# Fitting a minibinder to a bacterial carboxyltransferase domain-containing protein

The surface this binder covers is a patch of β-strands and neighbouring loops on a bacterial carboxyltransferase domain-containing protein. The strands mix aliphatic, small polar and charged side chains, and the loops add several prolines and aromatic rings. The binder, a 90-residue helical miniprotein, lays its first helix across this patch, with helices 2 and 3 touching the margins.

Target sequence: MGIEAKFSFVSESSLLIEISDKIDYEISEKINALSLALKKLDIIDITISYSSLLVDFDPLRHNFDEFMSEVKAIYNLTMLSFSTTNKEPNIREVFVKFGGQFGPDLKYVAEFHGISEEEVIEEFTSKIYKVFMLGFTPGFAYMGILSDRIATPRLPVPRLVVEAGSVGIAGNQTGIYPTRSPGGWRIIGRTEQVMFSPEKEDPFFLKPSDYVRFIRIDCES

Starting binder: MSYIERYLRQMIMHIYSPIKIVDDEDDVGEIIFMLSRFIEEVKKNRDSLTDPLLKKFASVLPFMYERTKNPEVKDALEFHRDELIALLRQ

Here is the predicted structure of the unmutated complex.
């Protein structure tokens, strides 16, 4: 039994739709389907979160009651017609150097769970993860869901510097730091692939609804 | 839509997220950091952002204020709302 969907005008020009309070693959797929369906409306944009989305619109182009009714109708139709079996996932491959200078926390993650570093890497790379939302810094994708065998709490005190491309674990989530920044996630590896390219027309490598497969690469250092 | 506008909208949702706002006390520092970074990016990119967009951001922060229980987050939201309003007066 889940939470009934909530529809809230959070400003004169923004409508929030919340369909759950959980992080879940099916809920996220419903959010993605709802986002696509709502883009048919005369709106500015939609921003996706784990189990909610924000619809930005021009209040001068809408009657609020009519807009809410249209949104609810699309929501109901989308939920009634929802099926995961009809989707082809977009799978992005990310190549990662694990451990050592590239993953200073890999040993900690292994020790926290009483398994080897090799077992952590195998567990991490054996799953395909979903991008639930972007946030934090431009191009940072929040991904999940990690196996309980490797899910690890954040650092108690964040590092002042985490290198661009660092692959981290925080609870049951994983992510890639797009730029050099502070950060509190457990760093297990690093990719040389670029997550954020502001000079490109399409600056974000990873987007909500993408799936990610991490592939281990060997390194001499 | 520019990447900066899209990123700022994404930050609003990340800060507001029911998981982040409602009751994750372990994330207070991250929320405050994200609010500070949000405002820094708005200021840095002010010339490429419209007044209606800044007004939208300023109006969403009170909604977040009512949803958080943490006084440090409340203080940060109030402070940053005032900063957005100040930018609109320029």
């Amino acid at each position: 039994m889940g939470i009934e969907a909530k529809f809230s005008f959070v400003s004169e020009s923004s409508l929030l739709i919340e369909i759950s309070d959980k992080i879940d693959y099916e809920i996220s797929e419903k959010i993605n389907a709802l986002s696509l369906a709502l883009k048919k409306l005369d709106i500015i944009d939609i921003t996706i979160s784990y189990s909610s989305l924000l619809v930005d619109f021009d209040p001068l182009r809408h009657n609020f009651d009519e807009f809410m009714s249209e949104v609810k109708a699309i929501y109901n139709l989308t939920m009634l017609s929802f099926s995961t079996t009809n989707k082809e996932p977009n799978i992005r491959e990310v190549f990662v150097k694990f451990g050592g200078q590239f993953g200073p926390d890999l040993k900690y993650v292994a020790e926290f769970h009483g398994i080897s570093e090799e077992e952590v890497i195998e567990e991490f790379t054996s799953k395909i993860y979903k991008v639930f939302m972007l946030g934090f810094t431009p191009g940072f994708a929040y991904m999940g869901i990690l196996s309980d065998r490797i899910a690890t709490p954040r650092l108690p005190v964040p590092r002042l510097v985490v290198e661009a491309g660092s692959v981290g674990i925080a609870g049951n989530q994983t992510g890639i730091y797009p730029t050099r920044s502070p950060g509190g996630w457990r760093i297990i590896g690093r990719t040389e692939q670029v997550m954020f390219s502001p000079e490109k027309e399409d600056p974000f490598f990873l987007k909500p609804s993408d799936y990610v497969r991490f592939i281990r690469i060997d390194c001499e250092s | 839509m520019s990447y900066i506008e899209r990123y700022l909208r994404q930050m609003i949702m990340h800060i507001y997220s029911p998981i982040k706002i409602v009751d994750d006390e372990d994330d207070v520092g991250e929320i405050i950091f994200m609010l500070s970074r949000f405002i820094e990016e708005v200021k840095k990119n002010r010339d490429s952002l419209t007044d209606p967009l800044l007004k939208k951001f300023a109006s969403v922060l009170p909604f977040m204020y009512e949803r958080t229980k943490n006084p440090e987050v409340k203080d940060a939201l109030e402070f940053h709302r005032d900063e957005l309003i100040a930018l609109l007066r320029q």

All structures here are computed, and each change in binding is a prediction rather than a measurement. Every round modifies the running best, initially the starting binder, and is compared with it.

## Round 1: serine 17 to alanine

This helix 1 replacement leaves predicted affinity essentially unchanged, and it is not kept. The serine only grazes the target's Ser49 and Tyr50, and alanine retains a faint contact with Ser49. The hydroxyl appears to contribute little.

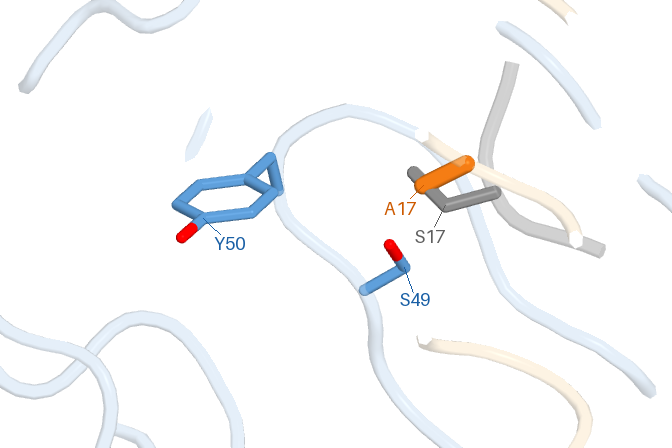
Serine 17 to alanine beside the target's Ser49 and Tyr50, with the old side chain gray, the new one orange and target residues blue. In every panel, a dashed line is a polar contact in that particular model; a bond that most other predictions lack is treated as absent in the text.

## Round 2: serine 59 to glutamate

Predicted affinity again holds level, so serine stays at this helix 3 position. It lightly brushes the target's Val10 and Ser11, whereas glutamate brings a negative charge near the target's Glu12. The glutamate finds no partner, and any repulsion seems mild.

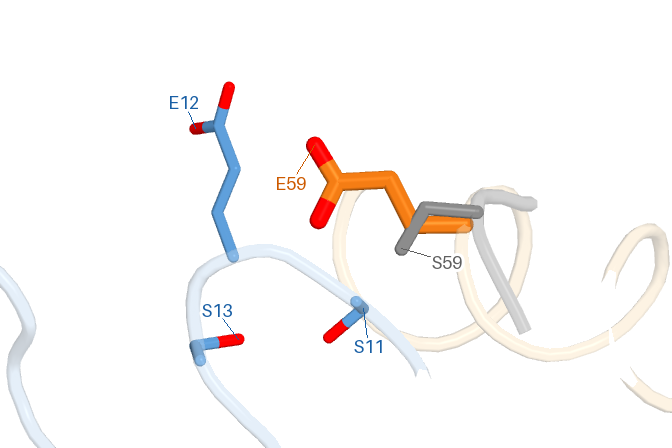
Serine 59 to glutamate, with the target's Ser11, Glu12 and Ser13.

## Round 3: glutamine 10 to valine

Valine at this helix 1 position gives a predicted loss and is dropped. Glutamine spans the target's strand residues Thr47 and Leu134, while valine reaches only Leu134. A short, branched side chain probably fills this space less well.

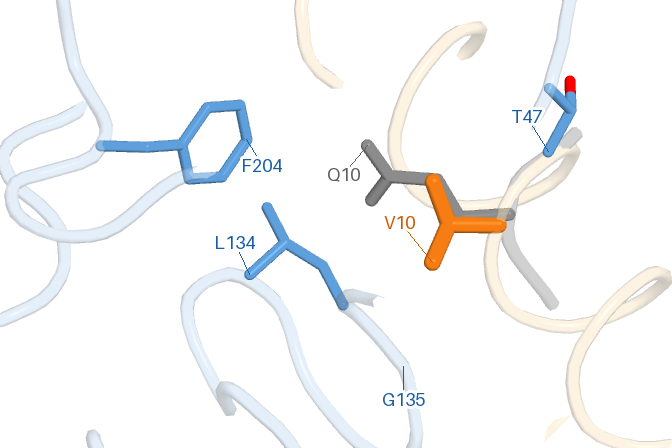
Glutamine 10 to valine, with the target's Thr47, Leu134, Gly135 and Phe204.

## Round 4: tyrosine 3 to proline, glutamine 10 to arginine, methionine 11 to isoleucine

Together these helix 1 replacements bring a large predicted loss, and none is kept. The binder can no longer be placed reliably, so only the old contacts are informative. Its Tyr3 lies against the target's Phe196, Pro198 and Pro203, its Gln10 against Thr47 and Leu134, and its Met11 against Phe136. Removing an aromatic ring or putting a charge beside a leucine could each be costly, but the effects cannot be separated.

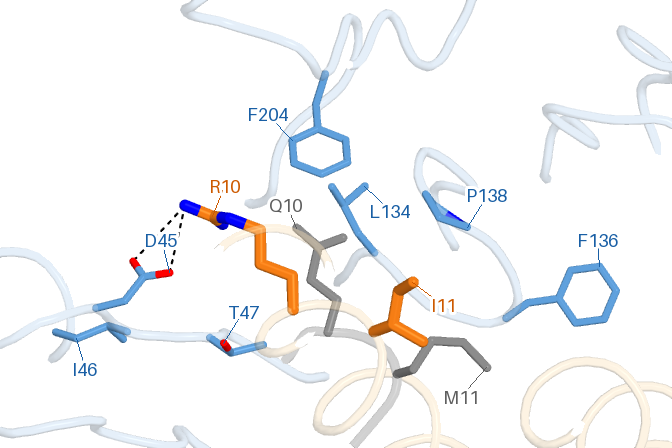
Glutamine 10 to arginine and methionine 11 to isoleucine, with target residues including Thr47, Leu134 and Phe136.

## Round 5: methionine 11 to lysine

Predicted affinity is lower with lysine, and methionine stays. Methionine rests against the target's Phe136, while lysine hydrogen bonds to that residue's backbone. The binder's Phe33 also loses touch with the target's Phe136 and Pro182. The new bond probably fails to repay the cost of bringing a charge into nonpolar surroundings.

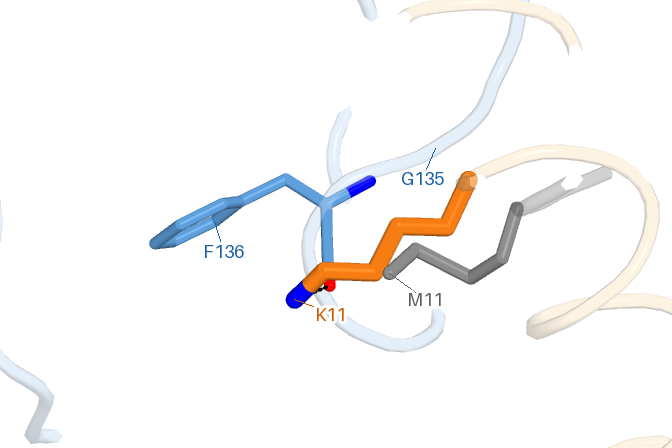
Methionine 11 to lysine beside the target's Gly135 and Phe136.

## Round 6: tyrosine 3 to arginine, arginine 37 to leucine, arginine 67 to glutamine

This set, with one replacement in each helix, produces a predicted loss and is discarded. The binder's Arg3 hydrogen bonds to the backbone of the target's Pro198 and Lys200 and still touches Pro203, but gives up tyrosine's contact with Phe196. Binder position 37 moves from the target's Thr137 to Phe136, and position 67 loses its salt bridge to the target's Glu18. The whole binder also settles differently, so the missing ring is only one suspect.

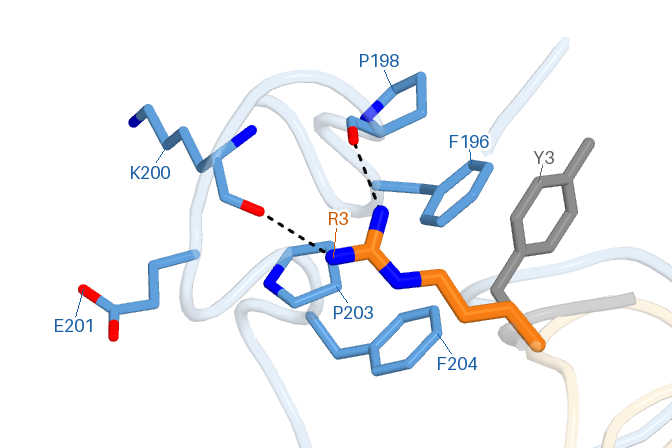
Tyrosine 3 to arginine, with target residues including Phe196, Pro198, Lys200 and Pro203.

## Round 7: methionine 34 to valine, phenylalanine 63 to tryptophan, arginine 67 to glutamine

There is no clear change in predicted affinity, and the running best stands. On binder helix 2, valine hardly reaches the target's Phe136, which methionine contacts. On helix 3, tryptophan retains the target's Val10 and Leu16 but not Ser8. The salt bridge to the target's Glu18 disappears again, and the binder's Tyr16 hydrogen bonds to Glu18 instead. That bridge seems dispensable, though opposing effects may cancel.

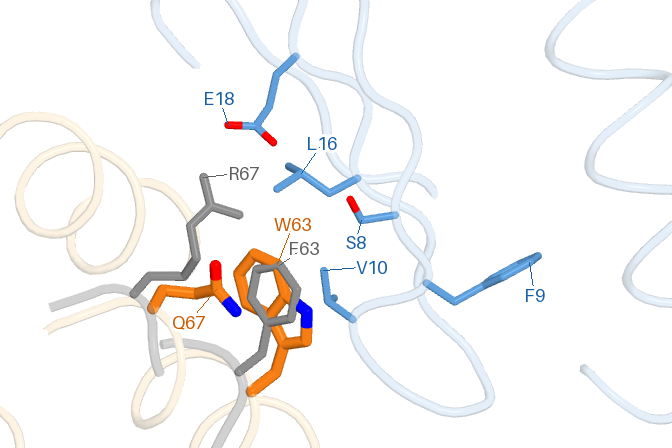
Phenylalanine 63 to tryptophan and arginine 67 to glutamine, with target residues including Ser8, Val10, Leu16 and Glu18.

## Round 8: lysine 56 to serine

This helix 3 replacement brings a large predicted gain and becomes the running best. Lysine forms a salt bridge with the target's Asp56 and hydrogen bonds to its Ser13. Serine gives up the bridge but hydrogen bonds to the target's Ser11, Ser13 and Ser14. A small hydroxyl probably fits this serine-rich turn more snugly than a long, flexible chain, and Asp56 already has a partner in the binder's Arg9.

The binder's Tyr16 also engages the target's Glu18, but it does so in rounds 1 and 7 without a predicted gain, making that an unlikely explanation.

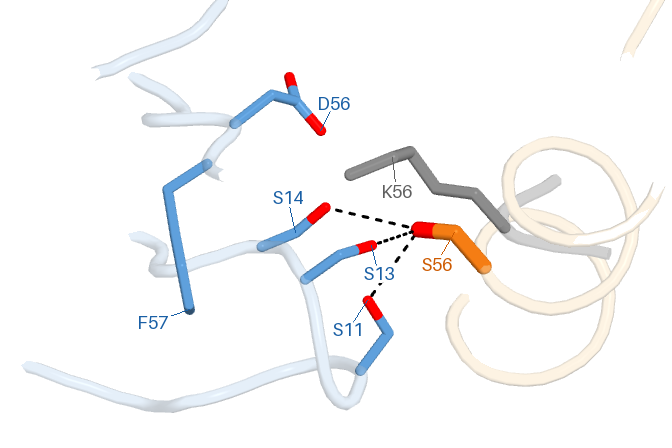
Lysine 56 to serine, with target residues including Ser11, Ser13, Ser14 and Asp56.

## Round 9: isoleucine 19 to threonine

Predicted affinity is much lower with threonine at the end of helix 1, so isoleucine remains. Both touch the target's Asp21, Lys22 and Ile23, so the direct contacts do not explain the result. Threonine may offer too little nonpolar surface to Ile23. The binder's Lys20 also ends up near the like-charged Arg154 of the target.

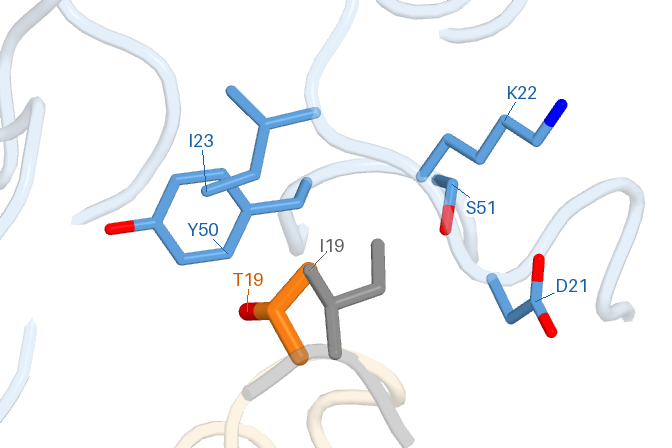
Isoleucine 19 to threonine, with target residues including Asp21, Lys22 and Ile23.

## Round 10: tyrosine 3 to tryptophan, arginine 6 to lysine, serine 17 to histidine

These helix 1 replacements yield a predicted gain, and all three join Ser56 in the running best. Tryptophan presents a broader ring to the same target residues as tyrosine: Pro138, Phe196, Pro198 and Pro203. Arginine 6 is only loosely engaged by this stage, whereas lysine forms a salt bridge with the target's Asp45 and leans on Phe204. Histidine makes real contact with the target's Ile23 and Tyr50, where serine only skims the surface. Each is plausibly helpful, but none is tested alone.

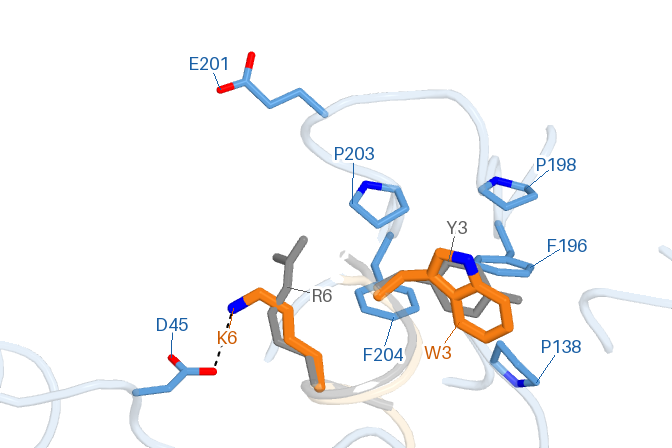
Tyrosine 3 to tryptophan and arginine 6 to lysine, with target residues including Asp45, Phe196, Pro198, Pro203 and Phe204.

## Round 11: tyrosine 7 to phenylalanine, arginine 9 to glutamine, glutamate 30 to threonine

The outcome is a large predicted loss, and the set is dropped. Phenylalanine still covers the target's Phe136, Thr137 and Pro138, but lacks tyrosine's hydrogen bond to the Phe136 backbone. The binder's His14 loses its bond to that backbone too. Glutamine reduces the salt bridge with the target's Asp56 to a hydrogen bond, and threonine on helix 2 abandons the bridge to the target's Arg154. These polar links probably matter collectively, though their shares are unknown.

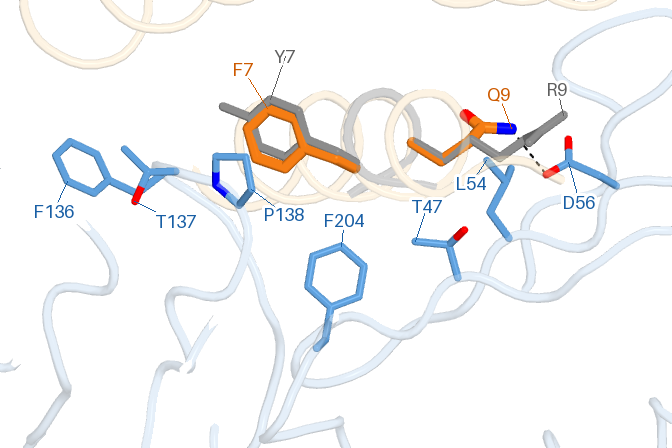
Tyrosine 7 to phenylalanine and arginine 9 to glutamine, with target residues including Thr47, Asp56, Phe136 and Pro138.

## Round 12: arginine 9 to tyrosine, methionine 34 to leucine, phenylalanine 63 to methionine

Predicted affinity is far lower, and the running best is retained. Tyrosine touches the target's Thr47 and Leu54 and hydrogen bonds to Ser14, but forfeits the Asp56 salt bridge. Leucine preserves contact with the target's Phe136, while methionine 63 keeps Val10 and loses Ser8 and Leu16. The binder's Tyr7 also slips off Phe136. Losing the binder's Arg9 is common to this round and round 11, which suggests its charge matters without proving it.

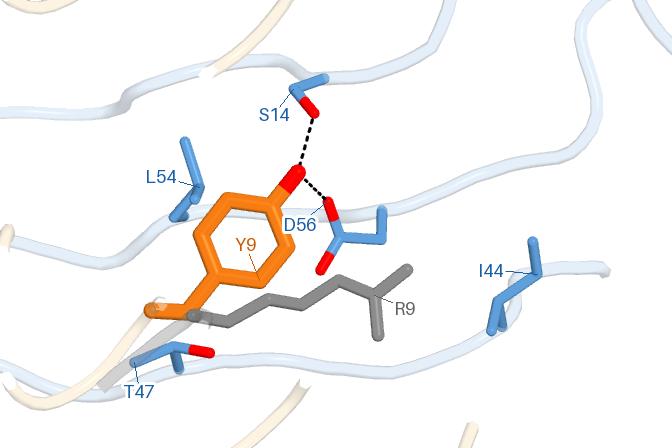
Arginine 9 to tyrosine, with target residues including Ser14, Thr47, Leu54 and Asp56.

## Round 13: glutamine 10 to isoleucine, histidine 14 to isoleucine, methionine 34 to proline

A predicted loss follows, and nothing is carried forward. The binder's Ile10 reaches both Thr47 and Leu134 of the target. Its Ile14 stays against the target's Met133, Gly135 and Phe136, but loses histidine's hydrogen bonds and its contact with Tyr142. Proline touches the target's Phe136 and Thr137, yet may distort helix 2, since it cannot donate a backbone hydrogen bond. The binder shifts position and its Tyr7 again leaves Phe136, so the cause remains ambiguous.

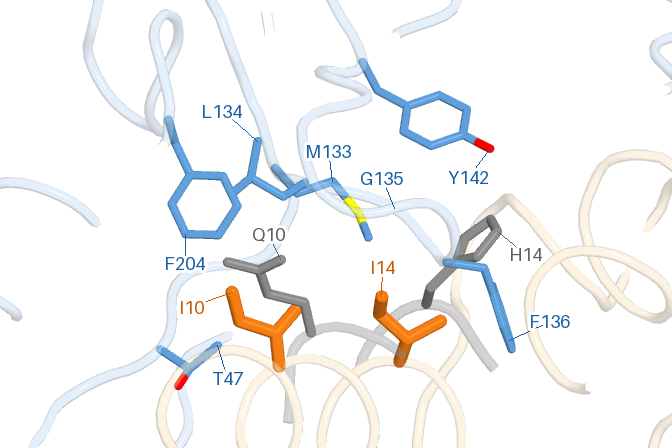
Histidine 14 to isoleucine and glutamine 10 to isoleucine, with target residues including Thr47, Leu134, Phe136 and Tyr142.

## Round 14: tyrosine 7 to valine, glutamine 10 to arginine, histidine 14 to phenylalanine

This combination causes a large predicted loss and is set aside. No trustworthy binding arrangement emerges, so the new contacts are unknown. The three original residues line one face of helix 1 and together cover the target from Met133 to Pro138. Arginine 10 also features in round 4, where placement likewise fails, but both times it has company.

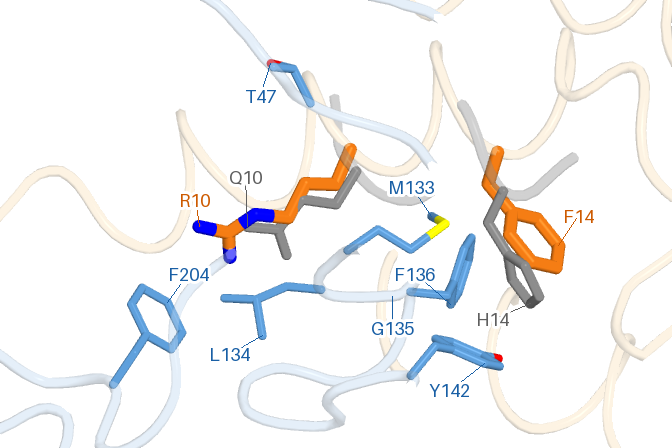
Histidine 14 to phenylalanine and glutamine 10 to arginine, with target residues including Leu134, Phe136 and Tyr142.

## Round 15: histidine 14 to phenylalanine

On its own, this replacement leaves predicted affinity about the same, and histidine stays. Phenylalanine keeps contact with the target's Met133, Gly135 and Tyr142, while losing the hydrogen bonds to Tyr142 and the Phe136 backbone. A ring may therefore be enough here, with nonpolar contact offsetting the missing bonds. The collapse in round 14 presumably requires the binder's Val7, Arg10 or both.

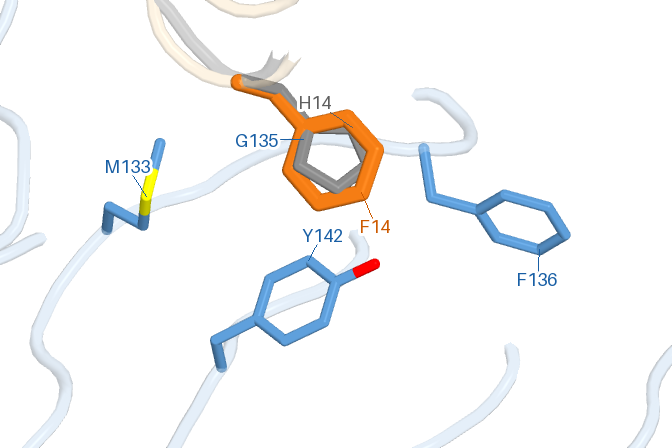
Histidine 14 to phenylalanine, with the target's Met133, Gly135, Phe136 and Tyr142.

## Round 16: isoleucine 21 to glutamine, arginine 37 to isoleucine, arginine 67 to glutamate

Predicted affinity is higher, and all three enter the running best. Binder position 21, in a loop, only brushes the target's Asp21 before and after. Position 37 goes from glancing contact with the target's Phe136 and Thr137 to no lasting contact. Arginine 67 by now merely grazes the target's Ser8, whereas glutamate forms a salt bridge with the target's Lys6. That pairing is the most visible explanation, although it is not isolated, and the binder's Met11 also regains contact with Phe136.

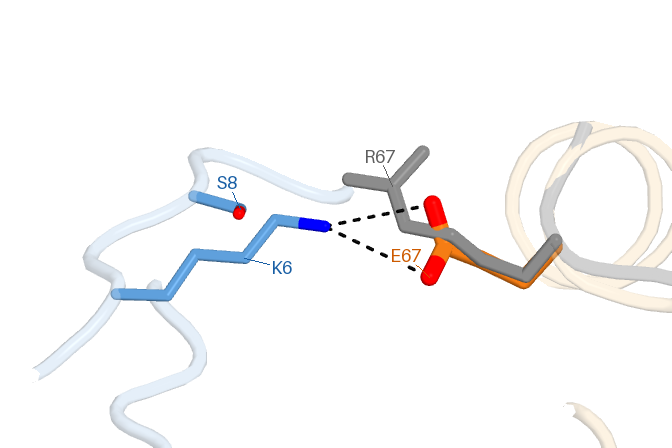
Arginine 67 to glutamate, with the target's Lys6 and Ser8.

## The final design

The best design overall combines the replacements from rounds 8, 10 and 16. Its predicted affinity is much higher than the starting binder's, and its interface is modelled with confidence.

Final binder: MSWIEKYLRQMIMHIYHPIKQVDDEDDVGEIIFMLSIFIEEVKKNRDSLTDPLLKSFASVLPFMYEETKNPEVKDALEFHRDELIALLRQ

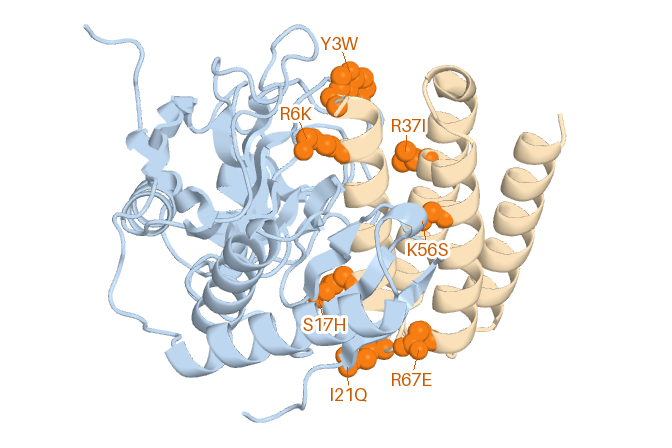
The final complex, with the target pale blue, the binder pale orange and side chains that differ from the start as orange spheres.

## What this target wants from a binder

The predictions favor an interface carried by helix 1, with a large aromatic at binder position 3 against the target's prolines and Phe196, and tyrosine at 7 bonding to the Phe136 backbone. They favor glutamine at 10, methionine at 11, a histidine or phenylalanine ring at 14 and nonpolar isoleucine at 19. The binder's Met13, never varied, covers the target's Leu16, Thr47 and Leu54. On helix 3, the clearest preference is a small serine at 56 against the target's serine-rich turn.

Evidence from combined replacements also supports histidine at binder position 17, an aromatic at 63, and complementary charges around the rim: the binder's Lys6, Arg9, Glu30 and Glu67 facing the target's Asp45, Asp56, Arg154 and Lys6, respectively.

The predictions argue against valine at binder position 10, lysine at 11, threonine at 19 and lysine at 56. More tentatively, they disfavor arginine at 10, removing the ring at 3 or 7, and losing the positive charge at 9.